Designing a nanobody against the Fe-S cluster protector protein of a Chloroflexota bacterium

Target sequence: MGGGVRSEGPAVSVCSPAASDMSSIVCVRCGRIAEPMSEPPTGGPLGRQVQASVCPDCWAEWREVSGRVIAHYGLNMGNPDHRHQLRELMKEFLNLASGHQDQAGQ

Starting nanobody, numbered sequentially like the target: QVQLQESGGGLVQAGGSLRLSCAASGSISNYLIVGWYRQAPGKQRELVAAIGGRGTTIYANSVKGRFTISRDNAANTVYLQMNSLKPEDTAVYYCNVFNPLISSSDNSYWGQGTQVTVSS

Folding the sequences together gives this model.
Amino acid sequence: MGGGVRSEGPAVSVCSPAASDMSSIVCVRCGRIAEPMSEPPTGGPLGRQVQASVCPDCWAEWREVSGRVIAHYGLNMGNPDHRHQLRELMKEFLNLASGHQDQAGQ
Amino acid sequence: QVQLQESGGGLVQAGGSLRLSCAASGSISNYLIVGWYRQAPGKQRELVAAIGGRGTTIYANSVKGRFTISRDNAANTVYLQMNSLKPEDTAVYYCNVFNPLISSSDNSYWGQGTQVTVSS
């Protein structure tokens, strides 16, 4: 009768969940330490950049700001030029326009 | 309240230059977005150029390379340097200051506009 020894396979209990799950960012907009958004807030590489660099509170503030910008200037989000202009303002507002604050701070 | 007064408009031949100035009665450092807009007869008002509080500039494609926006917060003034002017640049040009972080109607002001006419 084969009583097999249960082997603790590759699912070794040593995991390092804390670093991933508890990682923080320094928000490039406000400078506070915060947990990043769980998902990219917008599509493409820019969405991943925002997720990696901007805290949820600053993103929420941009959403409010962008609504006021759209209403104030009568922007049409079906117009590709207006979408481009709003995206450039987003980058300025979130402090992403220069690419990296580390480069500016040198 | 902030009052804005544009100057520097006028009649110029194609290929010429003008510099628009917009003097503010109060500090413009409180405004996140500062810009120049224009409206030609029968057309919608359109963004010409904007400059953010951290100096990022945005230009309409039709003016890129010819126009330069700047803001001088210490002088409470916004400038638009317009070079290589074309007849299609003919419009009333408006200065605007805007802080969309403020939800009340005290967050934005427009100038009265200055006419720019480019003759061929």
């Amino acid at each position: 009768m084969g009583g097999g020894v249960r082997s603790e396979g590759p699912a070794v209990s040593v995991c390092s969940p804390a670093a991933s799950d508890m990682s923080s960012i320094v928000c490039v907009r406000c400078g506070r330490i915060a947990e990043p958004m769980s998902e990219p807030p917008t599509g493409g590489p820019l969405g991943r950049q925002v997720q990696a660099s901007v805290c949820p509170d600053c993103w929420a503030e941009w959403r409010e700001v962008s609504g006021r910008v759209i209403a104030h200037y009568g922007l049409n989000m079906g117009n590709p030029d207006h979408r481009h202009q709003l995206r450039e303002l987003m980058k300025e507002f979130l402090n992403l326009a220069s690419g990296h604050q580390d480069q500016a701070g040198q | 309240q902030v009052q804005l007064q544009e100057s520097g408009g006028g009649l110029v031949q194609a290929g010429g230059s003008l510099r628009l100035s917009c003097a503010a009665s109060g500090s413009i450092s409180n405004y996140l977005i500062v810009g120049w807009y224009r409206q030609a007869p029968g057309k919608q008002r359109e963004l010409v150029a904007a400059i953010g509080g951290r100096g990022t500039t945005i230009y309409a494609n039709s003016v890129k390379g010819r126009f330069t926006i700047s803001r001088d917060n210490a002088a409470n003034t916004v400038y638009l340097q317009m070079n290589s002017l074309k007849p299609e640049d003919t419009a009333v040009y408006y200065c605007n200051v805007f802080n969309p972080l403020i939800s009340s109607s005290d967050n934005s002001y427009w100038g009265q506009g200055t006419q720019v006419t480019v003759s061929s």

Every structure and binding outcome here is a computed prediction rather than a measurement.

1. Q: The first mutant combines the binder swaps I58V, P100R and S108Y. In the starting design, our reference, I58 rests against target Q85, E88 and L89, P100 meets target V65 and makes a backbone hydrogen bond to R68, and S108 grazes target H72. Does this mutant build on what the reference does well, or undermine it? A: It undermines it, and predicted binding falls sharply. No reliable pose emerges, so there are no contacts to show which swap is responsible.

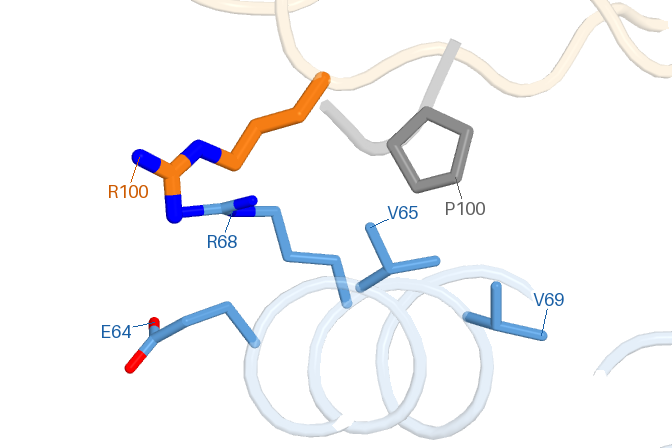
P100R overlaid on the reference pose, with the old side chain gray, the new one orange and target E64, V65, R68 and V69 blue. In every panel, a dashed line is a polar contact in that particular model; the text goes by what most predictions agree on, which may be fewer bonds.

2. Q: P100W and S103K both change CDR3, where P100 touches target V65 and R68, and S103 only brushes R68. Is the word for this mutant's predicted binding stronger or weaker? A: Stronger, and it becomes the reference. W100 keeps the backbone bond and spreads across target V65, V69, L89 and F93, while K103 forms a salt bridge with target E64 and leans on R68. Covering that hydrophobic patch may outweigh the loss of binder T56's hydrogen bonds to target E92, though this mutant cannot separate the two swaps.

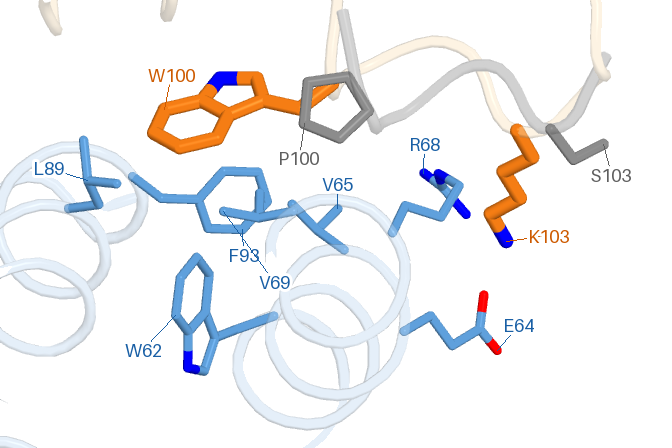
P100W and S103K with target W62, E64, V65, R68, V69, L89 and F93.

3. Q: Binder T56 lies against target Q85, E88 and L89, and binder F98 against target R68 and H72. Are T56N and F98I together a help, a hindrance or neither? A: A large hindrance to predicted binding. The mutant has no dependable pose. A more polar residue at 56 or the missing ring at 98 could each spoil the packing.

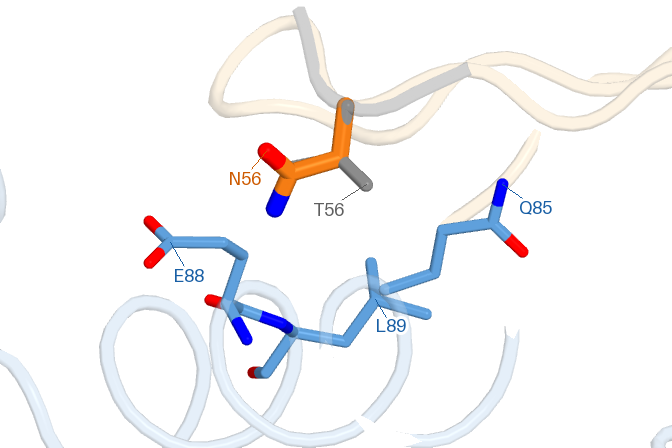
T56N overlaid on the reference pose, beside target Q85, E88 and L89.

4. Q: T56V alone replaces the same threonine beside target Q85, E88 and L89. How does it alter recognition of the target? A: Predicted recognition improves, and this mutant is the new reference. V56 touches the same residues, and binder Y37 regains its packing against target Y73, although W100 loses target V69. Valine keeps threonine's shape but trades the hydroxyl for a methyl, which probably suits the neighbouring leucine.

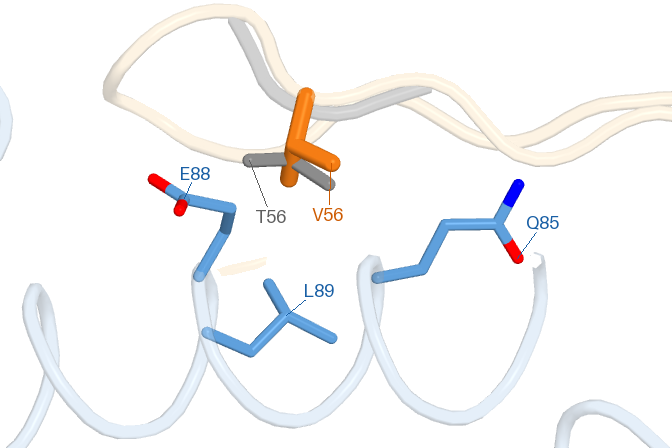
T56V with target Q85, E88 and L89.

5. Q: Binder L32 has no lasting contact, while G53 and R54 make backbone hydrogen bonds to target E92, and R54 also bonds to the backbone of target L96. Do L32G, G53D and R54K affect binding? A: They seem to: predicted binding weakens. The bonds to E92 survive, but K54 lacks the one to L96. That loss may matter, as may placing an acidic aspartate near the target's glutamate.

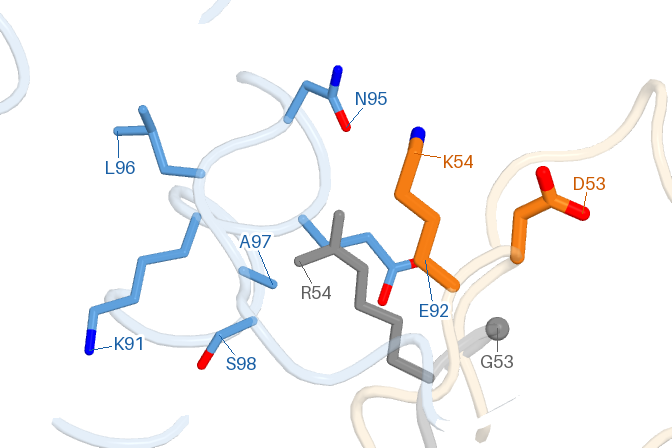
R54K and G53D with target K91, E92 and N95 through S98.

6. Q: Binder L32 has no regular partner, L101 skims target R29, and S108 skims target H72. Is predicted binding lower or higher after L32E, L101F and S108G? A: Much lower. F101 reaches target F93 and CDR2 gains contacts with target E92 and N95, but the pose shifts, and binder I33 and V56 both leave target L89. The new contacts apparently cannot repay the lost packing.

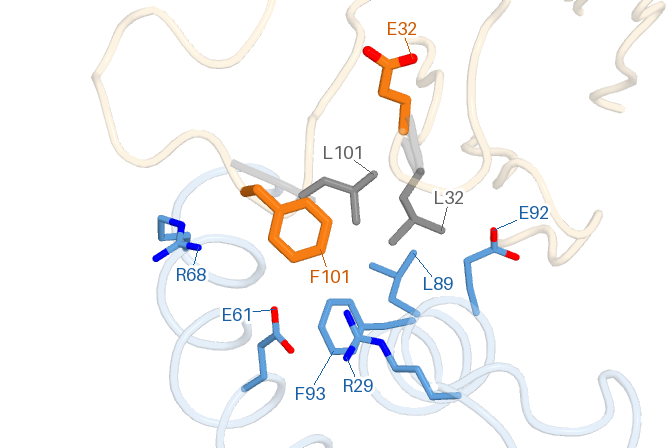
L101F and L32E with target R29, E61, R68, L89, E92 and F93.

7. Q: Binder G53 bonds through its backbone to target E92, and W100 now covers target W62, V65, L89, E92 and F93. Do G53Y and W100I undermine the reference, keep pace or build on it? A: They are predicted to undermine it severely. Y53 keeps its bond, and I100 makes a backbone bond to target R68 but packs against only V65 and F93. Isoleucine is probably too small for the patch, though losing the flexible glycine may also cost something.

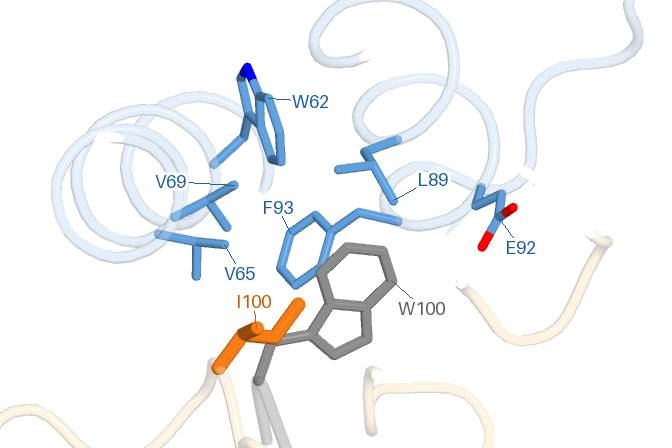
W100I with target W62, V65, V69, L89, E92 and F93.

8. Q: In CDR1, I33 nestles among target V69, Y73 and L89, while binder S104 makes no lasting contact. With I33W and S104E, is predicted binding stronger or weaker? A: Far weaker, with no trustworthy pose. Tryptophan may be too bulky for the space isoleucine fills, but the added charge cannot be ruled out.

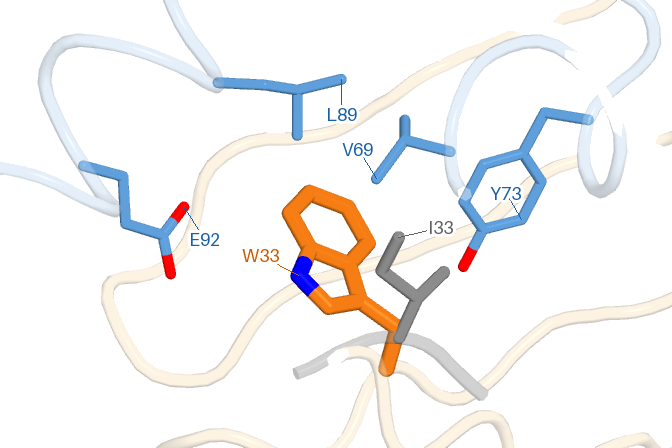
I33W with target V69, Y73, L89 and E92.

9. Q: I33Y changes only that isoleucine among target V69, Y73 and L89. What is your verdict: help, hindrance or neither? A: A major hindrance in the prediction, again without a reliable pose. This time the effect belongs to position 33, and both aromatic swaps fit the idea of a snug site with no room for a ring.

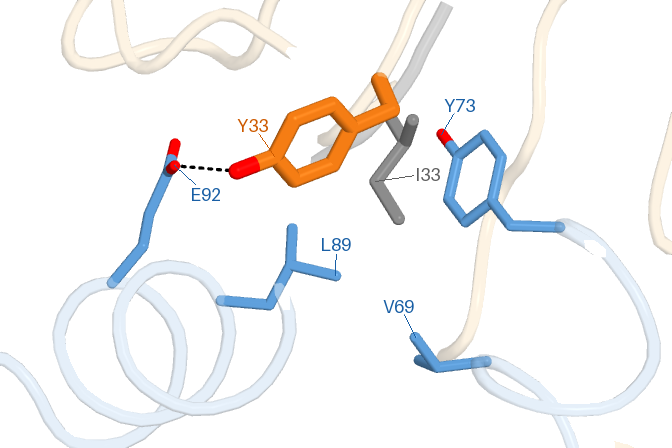
I33Y with target V69, Y73, L89 and E92.

10. Q: L101T replaces a CDR3 leucine that only brushes target R29. How does recognition change? A: Predicted recognition is about the same, so the reference stays. T101 has no persistent contact, which suggests that the leucine contributes little.

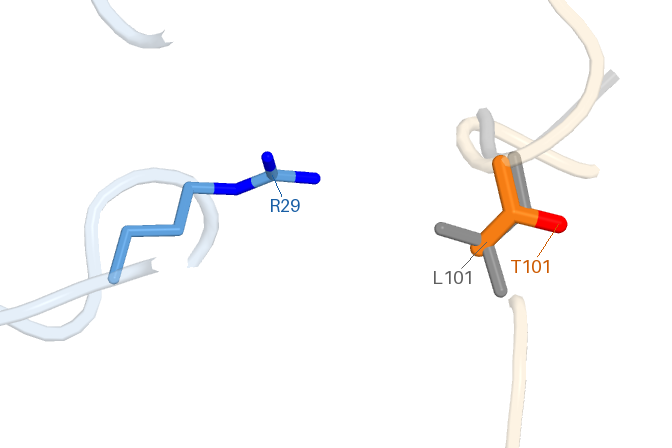
L101T with target R29.

11. Q: W100P restores the starting proline where tryptophan spans target W62, V65, L89, E92 and F93. Does it affect binding? A: It seems to: predicted binding weakens greatly. P100 makes a backbone bond to target R68 but retains only V65 from that patch, and CDR2's contacts rearrange. This single swap isolates the value of W100, which probably lies in the hydrophobic surface its broad rings bury.

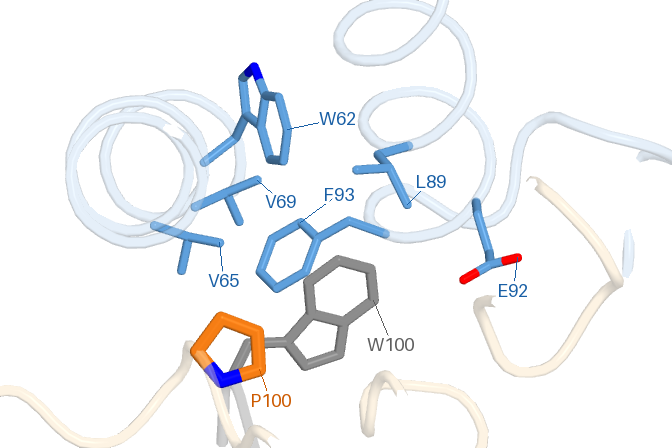
W100P with target W62, V65, V69, L89, E92 and F93.

12. Q: In the current reference, binder K103 forms its salt bridge with target E61, and S104 has no regular partner. Is predicted binding lower or higher after K103Y and S104Y? A: Neither; it is essentially the same, and the reference stays. The salt bridge disappears, Y104 grazes target R68, and binder N107 gains a hydrogen bond to that arginine. Either the bridge is worth little or the new contacts make up for it.

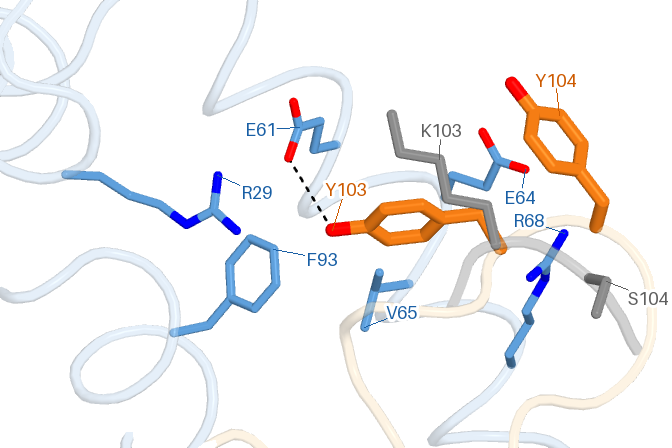
K103Y and S104Y with target R29, E61, E64, V65, R68 and F93.

13. Q: Binder V56 sits on target Q85, E88 and L89, and W100 on the patch around target V65 and F93. Do V56Y and W100T build on this arrangement or undermine it? A: They undermine it, with far weaker predicted binding and no convincing pose. A small residue at 100 is a likely cause, given the proline result, and tyrosine may also crowd position 56.

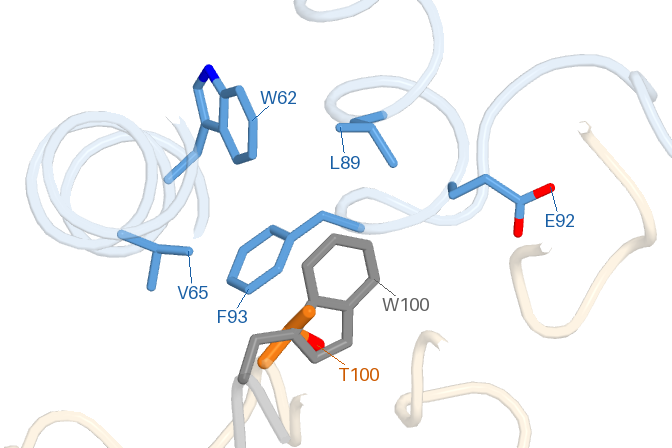
W100T with target W62, V65, L89, E92 and F93.

14. Q: Binder L32 holds no lasting contact, and S108 lightly meets target H72. Which word fits predicted binding after L32Y and S108G: stronger or weaker? A: Weaker, by a wide margin. Neither new residue engages the target. Binder Y37 stops packing against target H72 and W100 gains target V69, which hardly explains so large a drop. S108G also appears in mutant 6, so a loosened CDR3 is possible, but both mutants change position 32 too.

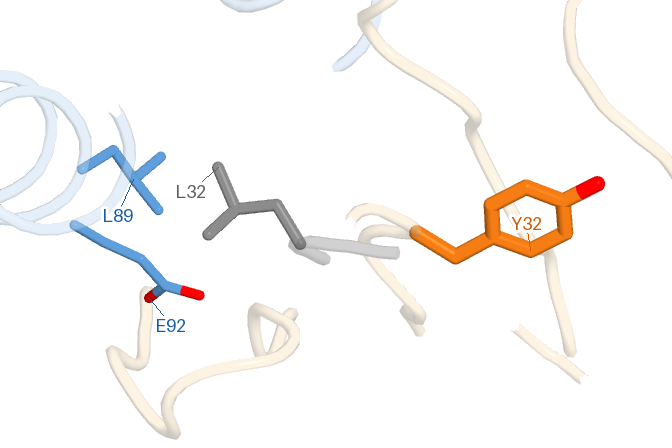
L32Y with target L89 and E92.

15. Q: Binder G52 just reaches target L89 and E92, L101 brushes target R29, and I102 makes a backbone bond to target R68. Are G52S, L101T and I102K a help, a hindrance or neither? A: A help to predicted binding, and all three enter the reference. S52 adds a hydrogen bond to target E92, K102 keeps the backbone bond, and T101 has no stable contact. Since L101T alone is neutral, the serine hydroxyl is a plausible cause, though K102 may contribute.

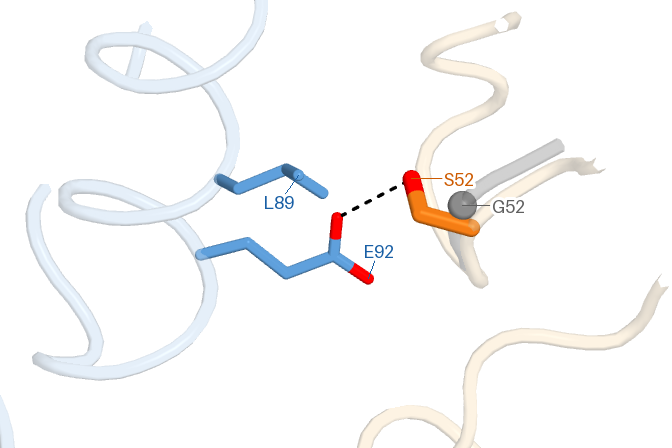
G52S with target L89 and E92.

16. Q: L32N and Y59M replace binder residues in CDR1 and CDR2 that have no consistent target contact. How do they alter recognition? A: Predicted recognition improves, making this mutant the reference. N32 only grazes target E92, and M59 has no regular partner. Elsewhere, binder K64 gains a salt bridge with target D81 and W100 a backbone bond to target R68, while Y37 loses its packing against target H72. The benefit looks indirect and cannot be assigned to either swap.

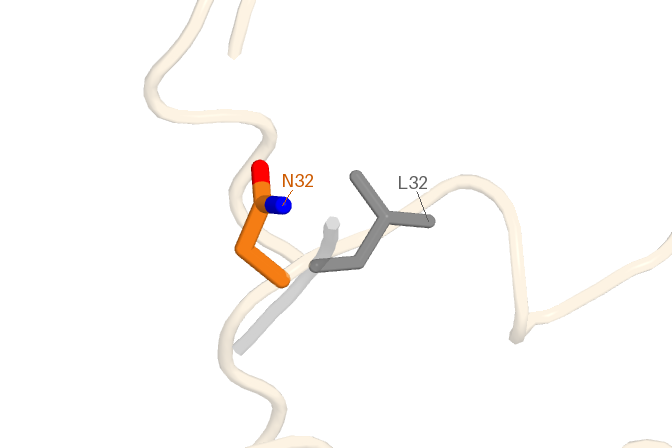
L32N, with no target residue near enough to be drawn.

17. Q: Binder T57 bonds through its backbone to target Q85, and binder N96 hydrogen-bonds to target H72. Do T57I and N96D affect binding? A: They don't appear to in the prediction, and the reference stays. Both bonds persist, probably because a backbone bond needs no particular side chain and aspartate can accept a hydrogen bond as asparagine does.

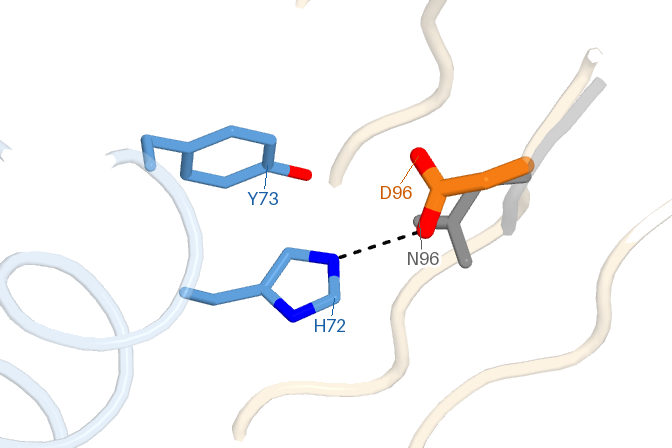
N96D with target H72 and Y73.

18. Q: Binder R54 holds target E92 and L96, while W100 covers target V65, V69, L89, E92 and F93 and bonds to R68. Is predicted binding lower or higher after R54P and W100P? A: Far lower. P54 touches target L89 and E92 without arginine's hydrogen bonds, and binder G53 loses its bond too. P100 keeps the R68 bond but packs against only V65 and V69. Proline has neither a backbone NH nor a broad surface, so both sites probably suffer.

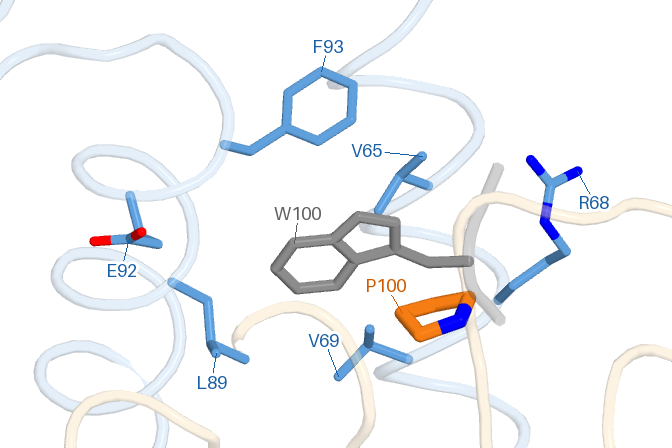
W100P with target V65, R68, V69, L89, E92 and F93.

The best design overall is mutant 16, which carries L32N, G52S, T56V, Y59M, P100W, L101T, I102K and S103K. It has a confidently modelled interface and is predicted to bind far better than the start.

Final sequence: QVQLQESGGGLVQAGGSLRLSCAASGSISNYNIVGWYRQAPGKQRELVAAISGRGVTIMANSVKGRFTISRDNAANTVYLQMNSLKPEDTAVYYCNVFNWTKKSSDNSYWGQGTQVTVSS

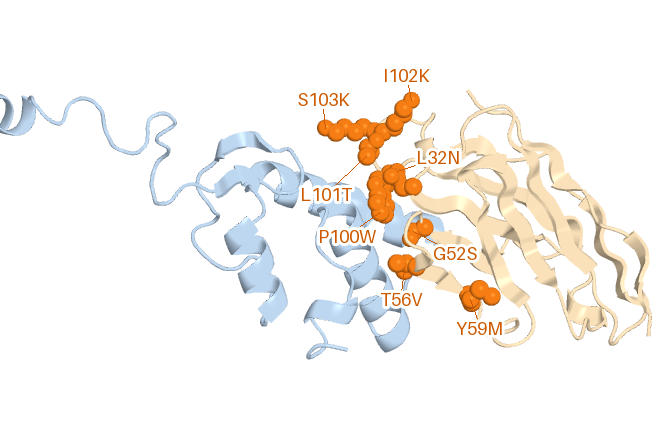
The whole final complex, with the target pale blue, the binder pale orange and side chains that differ from the start as orange spheres.

The predictions favor a binder that covers the hydrophobic faces of the target's helices with side chains of well-matched size. The clearest case is tryptophan at binder position 100, spanning target V65, V69, L89 and F93. Position 33 does best with the compact isoleucine against target V69, Y73 and L89, and position 56 prefers valine to threonine. Binder Y37, I58 and F98 add packing around target Y73, although no swap tests them singly.

Around this core, the favored designs hold target E92 with hydrogen bonds from a small serine at 52 and the backbone of G53 and R54, whose long side chain also reaches target L96. Binder K64 and K103 form salt bridges with target D81 and E64, though K103 appears replaceable, and positions 57, 96 and 101 also tolerate some change.

The predictions disfavor aromatic rings at binder position 33 and smaller residues at 100. With less certainty, because these swaps come in combinations, they also argue against replacing G53, R54 or F98 and against glycine at 108.